Substitutions in a nanobody designed against a DUF1659 domain-containing protein

The target is a DUF1659 domain-containing protein from the Terrabacteria group.

Target sequence: MGKMQLLFSNEVTLDDNRSMRLEYKITENLKADSGEPYYGIQIAKYLGNNVEIDEIKGISYSKDKVEAIIKILYENVVTPISMVEIIDDLITLEAV

Starting nanobody, numbered sequentially along the chain: EVQLVESGGGLVQAGGSLRLSCVASGISLRDRNIAWYRQPPGNERDWVATIKGGAKSAADSVKGRFTVSRDNAKNTLYLQMNSLEPEDTATYYCWDVSSKIWGQGTLVTVSS

Computed backbone of the complex, before any changes:
Amino acid sequence: MGKMQLLFSNEVTLDDNRSMRLEYKITENLKADSGEPYYGIQIAKYLGNNVEIDEIKGISYSKDKVEAIIKILYENVVTPISMVEIIDDLITLEAV
Amino acid sequence: EVQLVESGGGLVQAGGSLRLSCVASGISLRDRNIAWYRQPPGNERDWVATIKGGAKSAADSVKGRFTVSRDNAKNTLYLQMNSLEPEDTATYYCWDVSSKIWGQGTLVTVSS
Repeated sequence: MGKMQLLFSNEVTLDDNRSMRLEYKITENLKADSGEPYYGIQIAKYLGNNVEIDEIKGISYSKDKVEAIIKILYENVVTPISMVEIIDDLITLEAV
Repeated sequence: EVQLVESGGGLVQAGGSLRLSCVASGISLRDRNIAWYRQPPGNERDWVATIKGGAKSAADSVKGRFTVSRDNAKNTLYLQMNSLEPEDTATYYCWDVSSKIWGQGTLVTVSS
């Protein structure tokens, strides 16, 4: 149904020697009534055996705008737990 | 309310080292995603390095040479820059993604 593409991944060793991996993906879904592509963001965090995932399925019809937002999320090591608040802030200020 | 103040910039020879500081007020760095960016003369700002919750990430161009760190007691973010190259010449800024506050910047000049 929807498409998903990995744009960035980050692998880091934490201070306590655990390895954390973050995946930043763009999602594409079609609007039910128009068929137009509509882009969102998924962040997945892998830490040991634990997986944390969150997603905003529809942010903008502009793929370039969503990709620019994802780049900022990757650069700032944004995790699923904080992604909604940060994305809302970025959209309001046109931070692309 | 939120302020970020960078310091530690200056003139250094290629191959040298500098440590930059970013002192925060109005927020606690413990809970924030704070990143270093730099703006080379006549160019756009580029991401350098970020620390969050013990996780460190850096741009490929500075990996192995620059290390970001944090002292929560002093509410200060650091950037240790080693093996400096003339291409590292830029104004260095810290940035809090949550508040979108930029610091004033500190100029680093690397001479050959």

All structures and outcomes here are computed predictions, and none has been tested by experiment.

The first mutant is K52F, in the binder's CDR2, where the lysine rests against target V77. By the model's reckoning, it binds about as well as the starting design, which remains the running best. The phenylalanine only grazes V77, so the ring seems to add little in this setting.

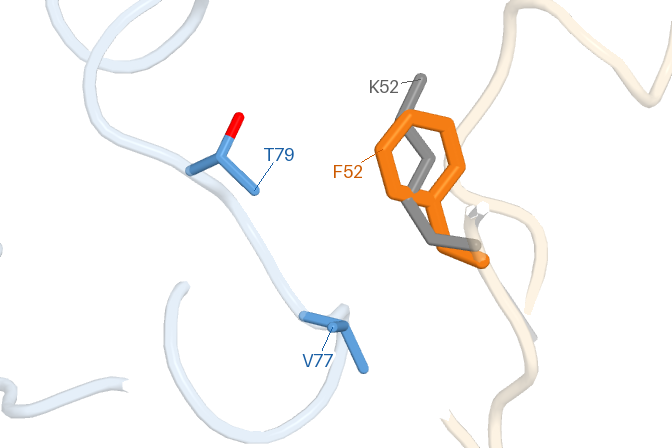
K52F near target V77 and T79, with the old side chain in gray, the new one in orange and the target's residues in blue. Each close-up shows one of several predicted models, with close polar atoms joined by dashes; the text follows the consensus of the predictions, so the two can differ.

T50G removes a CDR2 side chain that hydrogen bonds to the backbone of target E75 and lies against N76 and V77. The mutant is predicted to bind far less strongly than the running best. The model cannot place it reliably on the target. Glycine has neither hydroxyl nor methyl, so it probably forfeits a polar anchor and its surrounding packing together.

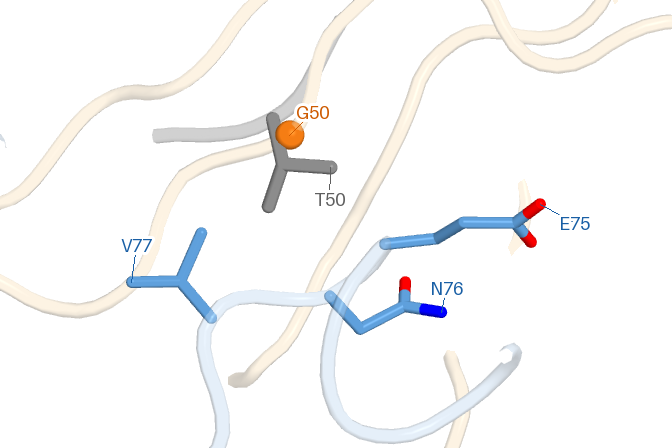
T50G with target E75, N76 and V77.

G53F puts a ring on a CDR2 position that makes no consistent contact with the target. The mutant shows reduced predicted binding, and its placement is uncertain. The contacts offer no explanation, though the loop may need a backbone conformation that comes easily only to glycine.

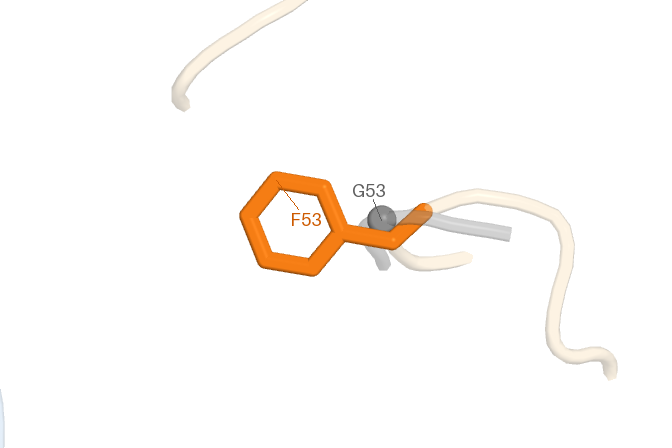
G53F, with no target residue close enough to be drawn.

K100L changes a CDR3 lysine that hydrogen bonds to the backbone of target D89 and leans on D89, L90 and L93. Predicted affinity stands above that of the running best, and K100L is carried forward. Leucine gives up the hydrogen bond but keeps the same neighbors, while binder Y37 gains packing against target E75. This helical surface is rich in leucine and probably suits a hydrocarbon better than a charged group that is costly to strip of water.

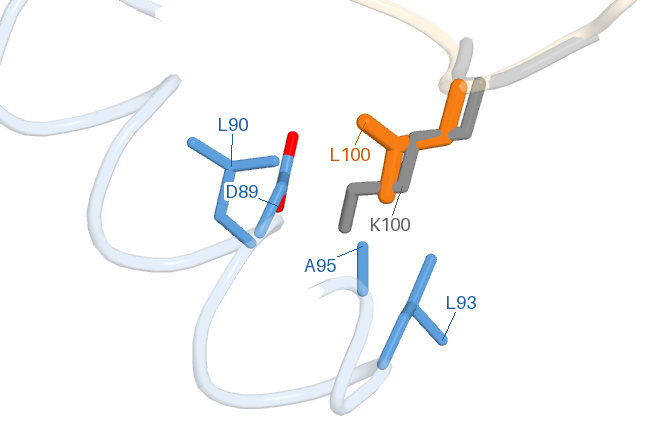
K100L with target D89, L90, L93 and A95.

L100Y replaces that leucine, seated against target D89, L90 and L93, with a phenol ring. The mutant is a weaker predicted binder than the running best. Tyrosine holds on to L90 and L93 and reaches A95, but leaves D89. The long, flat side chain may fit the helix less closely than a branched one.

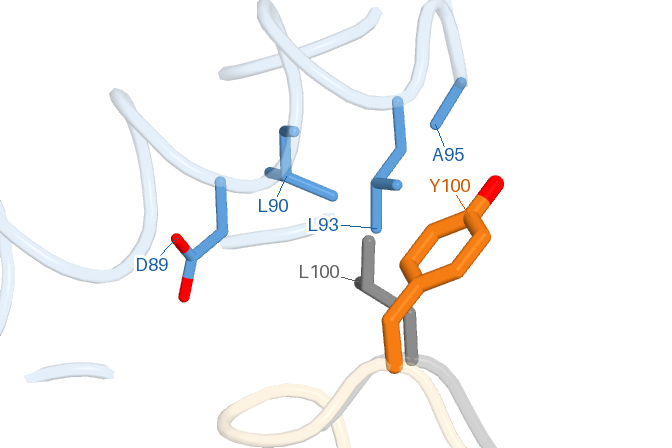
L100Y with target D89, L90, L93 and A95.

S57G removes the CDR2 hydroxyl that hydrogen bonds to N10, on a target strand. Engagement with the target likely fades sharply. Glycine makes no lasting contact, and binder Y37 loses its packing against target E75. The missing hydrogen bond is a plausible cause, perhaps compounded by a looser backbone.

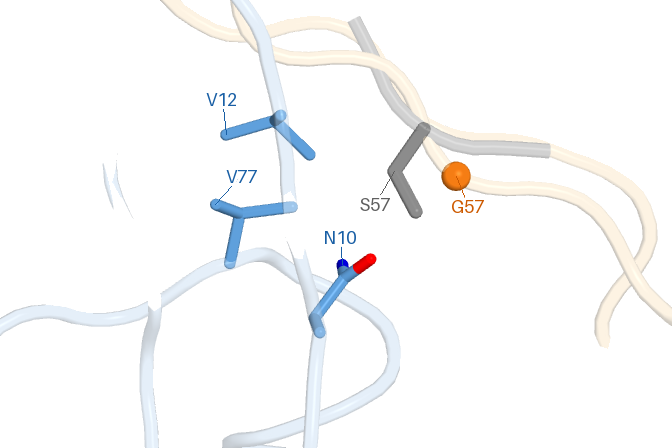
S57G with target N10, V12 and V77.

V97T alters a CDR3 valine that sits against target N76 and I86. By the model's reckoning, this is a far weaker binder than the running best, and no dependable binding mode emerges. Threonine has almost the shape of valine, with a hydroxyl in place of a methyl, so the likely problem is polarity next to the hydrocarbon of I86.

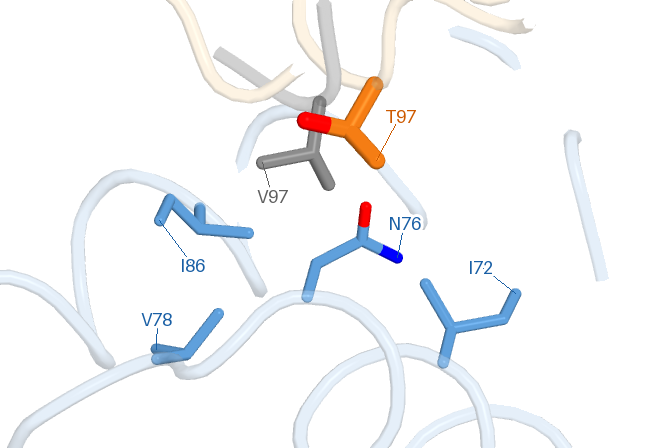
V97T with target I72, N76, V78 and I86.

S57D puts a carboxylate where the serine hydrogen bonds to target N10. The mutant is predicted to bind much less strongly than the running best, and the model does not settle on a position for it. At neutral pH aspartate cannot donate a hydrogen bond as serine can, and its charge may be poorly tolerated beside this acidic target.

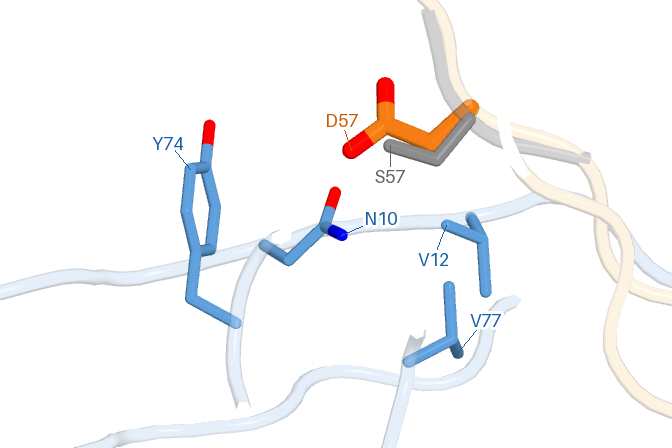
S57D, laid onto the earlier design's pose, with target N10, V12, Y74 and V77.

L100F offers a plain aromatic ring in place of the leucine against target D89, L90 and L93. The mutant shows reduced binding in the prediction. Phenylalanine keeps these neighbors and adds A95, so wider contact is not enough. Since both rings fall short of leucine, shape or bulk is a likelier culprit than tyrosine's hydroxyl.

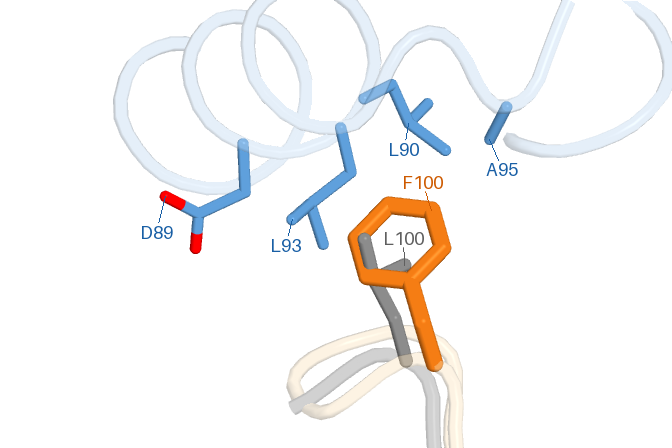
L100F with target D89, L90, L93 and A95.

V97I adds a methylene to the valine that contacts target N76 and I86. Computed affinity rises above that of the running best, so V97I joins K100L. Isoleucine has the same partners and presumably fills the space between them more completely. The gain comes even though binder Y37 loses its packing against target E75 and binder L100 slips off target L90.

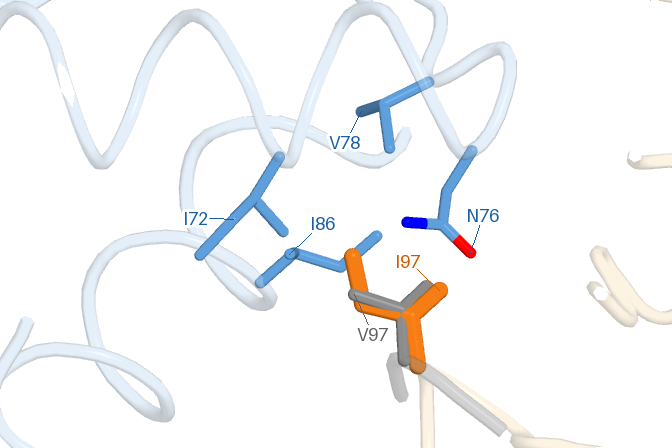
V97I with target I72, N76, V78 and I86.

S57R swaps the small serine bonded to target N10 for a long, positively charged side chain. This mutant is a far weaker predicted binder than the running best. Yet arginine hydrogen bonds to N10 and to the side chain and backbone of Y74, and lies along N10, V12, Y74 and V77, while binder L100 regains target L90. These contacts do not explain the loss. Taken with glycine and aspartate, the result suggests a site that wants a small, neutral hydrogen-bonding group.

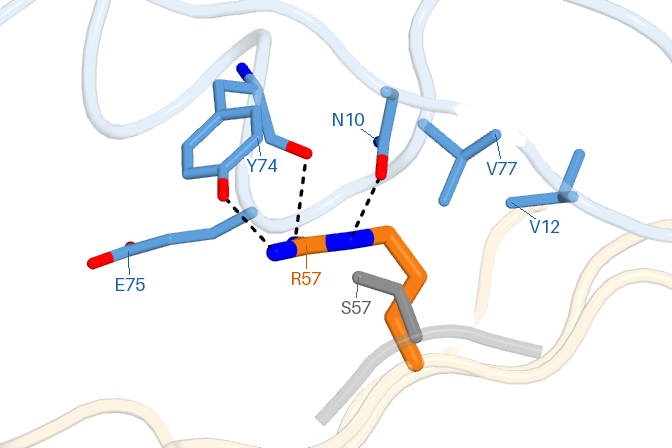
S57R with target N10, V12, Y74, E75 and V77.

L100K restores the original lysine where leucine now touches target D89 and L93. Engagement with the target likely falls away steeply. Lysine meets the same residues, but without the backbone hydrogen bond it made in the starting design. That fits the idea that its charge is a burden on this partly hydrophobic surface.

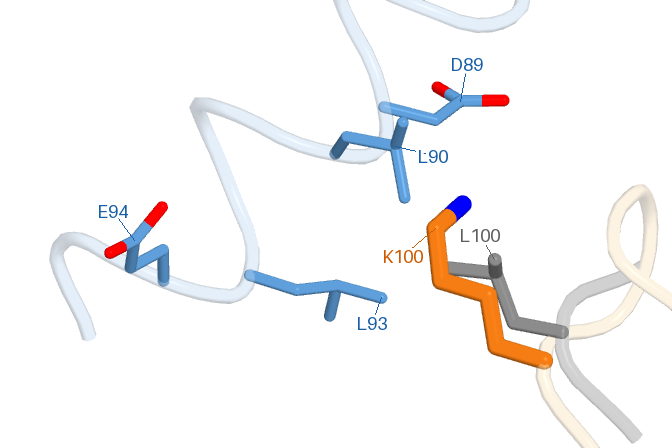
L100K with target D89, L90, L93 and E94.

N33W enlarges a CDR1 asparagine that hydrogen bonds to the backbone of target N76 and V77. By the model's reckoning, the mutant binds far more weakly than the running best. Hydrogen bonds to that backbone persist, and the indole also presses against N76, V77, S82 and I86. The contacts alone do not account for the drop, although so large a ring may crowd the center of the interface.

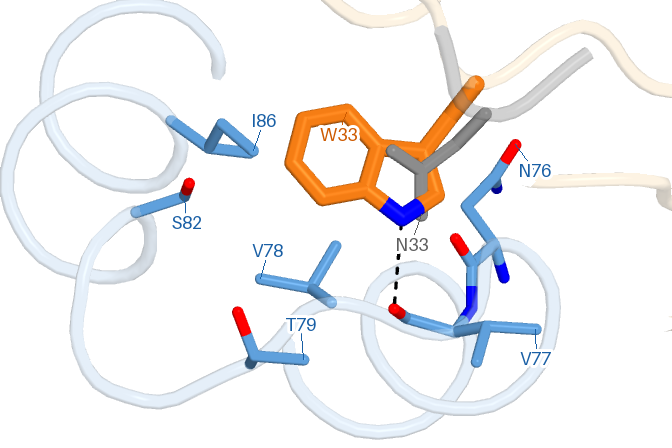
N33W with target N76, V77, V78, T79, S82 and I86.

K52F comes up again, now alongside V97I and K100L, in a design where the lysine has no consistent target contact. This time the mutant is predicted to bind more strongly than the running best, and the substitution is kept. The ring just brushes target V77 and T79, which hardly explains the gain. Perhaps the lysine's earlier contact with V77 offset what a ring could offer, and an idle lysine is easier to improve on. Either way, a substitution's predicted value can depend on the rest of the binder.

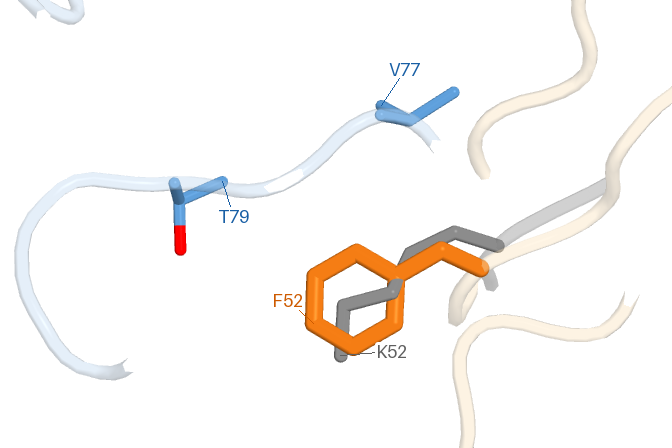
K52F in the binder carrying V97I and K100L, with target V77 and T79.

A35N changes a CDR1 alanine in glancing contact with target N76. The mutant shows greatly reduced predicted binding, and the model cannot dock it with any certainty. Target N76 is already met by binder N33, Y37, T50, W95 and I97, so there may be no room for a larger, polar side chain.

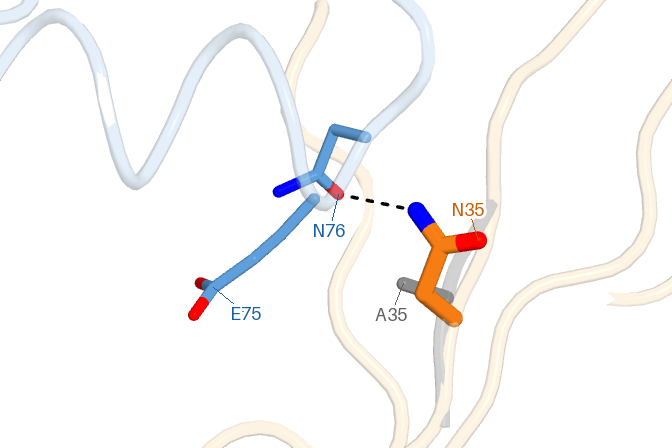
A35N with target E75 and N76.

T50S trims the methyl from the threonine that bonds to the backbone of target E75 and contacts N76 and V77. Predicted affinity stands below that of the running best. Serine keeps the hydrogen bond but loses the packing, although binder F52 settles against target T79. The penalty is milder than glycine's was in the starting design, which suggests that both hydroxyl and methyl contribute.

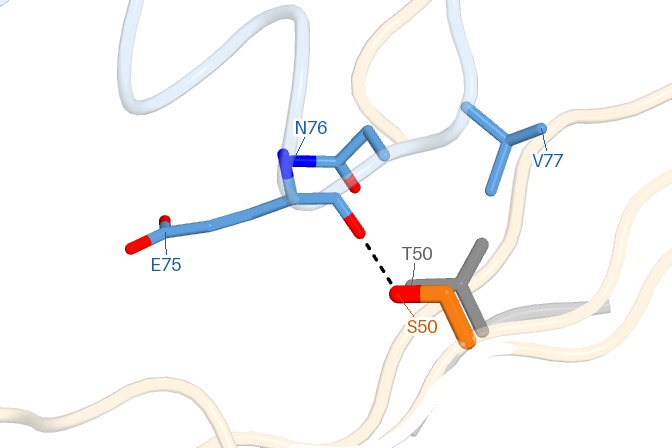
T50S with target E75, N76 and V77.

I97V shortens the isoleucine against target N76 and I86 back to valine. The mutant is a weaker binder than the running best in the model. Valine reaches the same partners, and binder F52 picks up target M20. The reversal supports the view that isoleucine's extra carbon improves the fit, with or without F52.

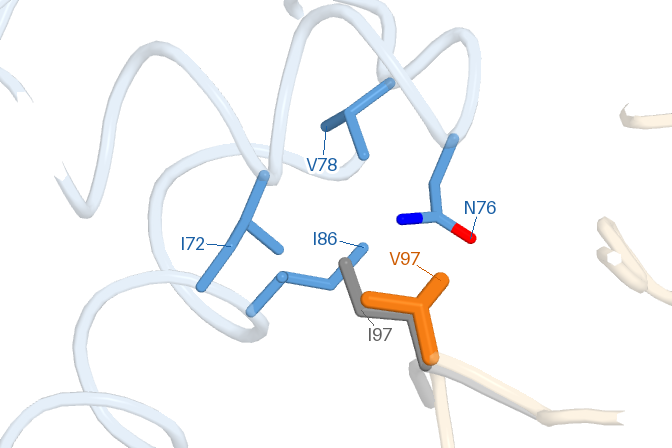
I97V with target I72, N76, V78 and I86.

I97T makes the same side chain, lodged against target N76 and I86, both smaller and polar. Engagement with the target likely weakens a great deal. Threonine stays with N76 but loses I86. The order here is isoleucine, then valine, then threonine, as one would expect of a site that rewards hydrophobic filling.

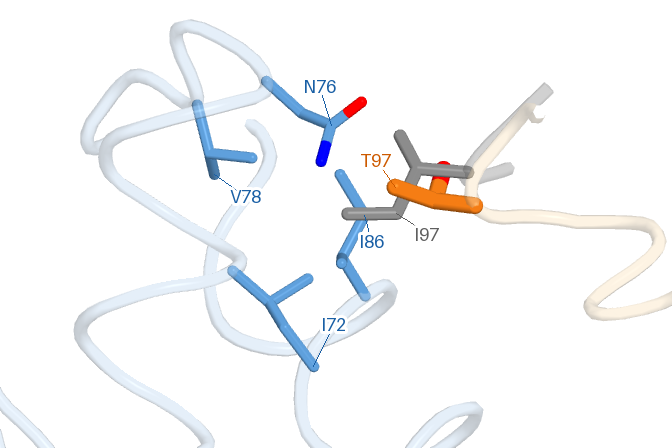
I97T with target I72, N76, V78 and I86.

G54S adds a hydroxymethyl group to a CDR2 glycine that skims target T13, L14 and D15. By the model's reckoning, the mutant is a stronger binder than the running best, and it takes over that role. Serine hydrogen bonds to the backbone of D15 and rests against that loop residue, while binder F52 makes firmer contact with target T79. A loose approach appears to have become a defined polar contact for very little added bulk.

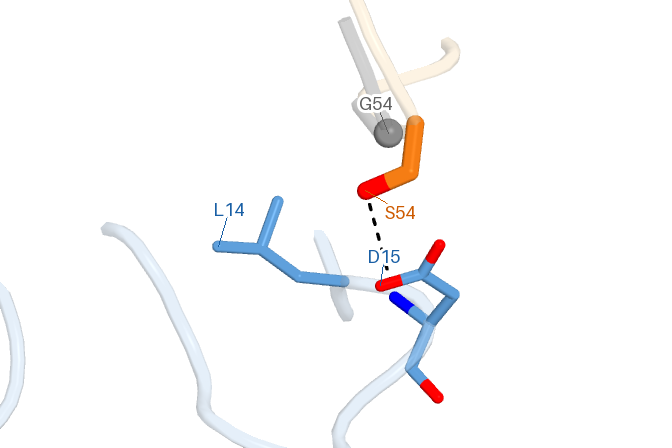
G54S with target L14 and D15.

The best design overall carries K52F, G54S, V97I and K100L. It is predicted to bind far better than the starting nanobody, and the model is confident of its interface.

Final sequence: EVQLVESGGGLVQAGGSLRLSCVASGISLRDRNIAWYRQPPGNERDWVATIFGSAKSAADSVKGRFTVSRDNAKNTLYLQMNSLEPEDTATYYCWDISSLIWGQGTLVTVSS

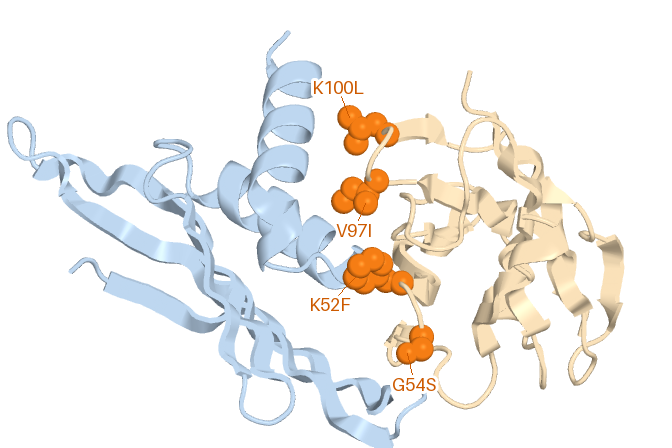
The whole final complex, with the target in pale blue, the binder in pale orange and the side chains that differ from the start as orange spheres.

The predictions favor a binder that grips target E75, N76 and V77 with hydrogen bonds, many of them to backbone. Binder N33 and T50 do this with compact polar side chains, and threonine's methyl adds packing, while a small alanine suits position 35. Framework Y37 and W47 also bond to this stretch, W95 covers target I72 and N76, and A55 meets target V12, though these binder positions were never varied.

Around that center, the model prefers aliphatic side chains in CDR3, with isoleucine at 97 against target N76 and I86 and leucine at 100 against D89, L90 and L93. In CDR2 it favors serine at 57 for target N10, serine at 54 for the D15 backbone, and glycine at 53. Phenylalanine at 52, over target V77 and T79, helps in the design that already carries both CDR3 substitutions.

The changes to avoid, on these predictions, are threonine at 97, lysine or a ring at 100, charge or loss of the hydroxyl at 57, trimming T50, and the added bulk tried at 33, 35 and 53. Large side chains that touch more of this target often fare worse than smaller ones that match the local shape and polarity.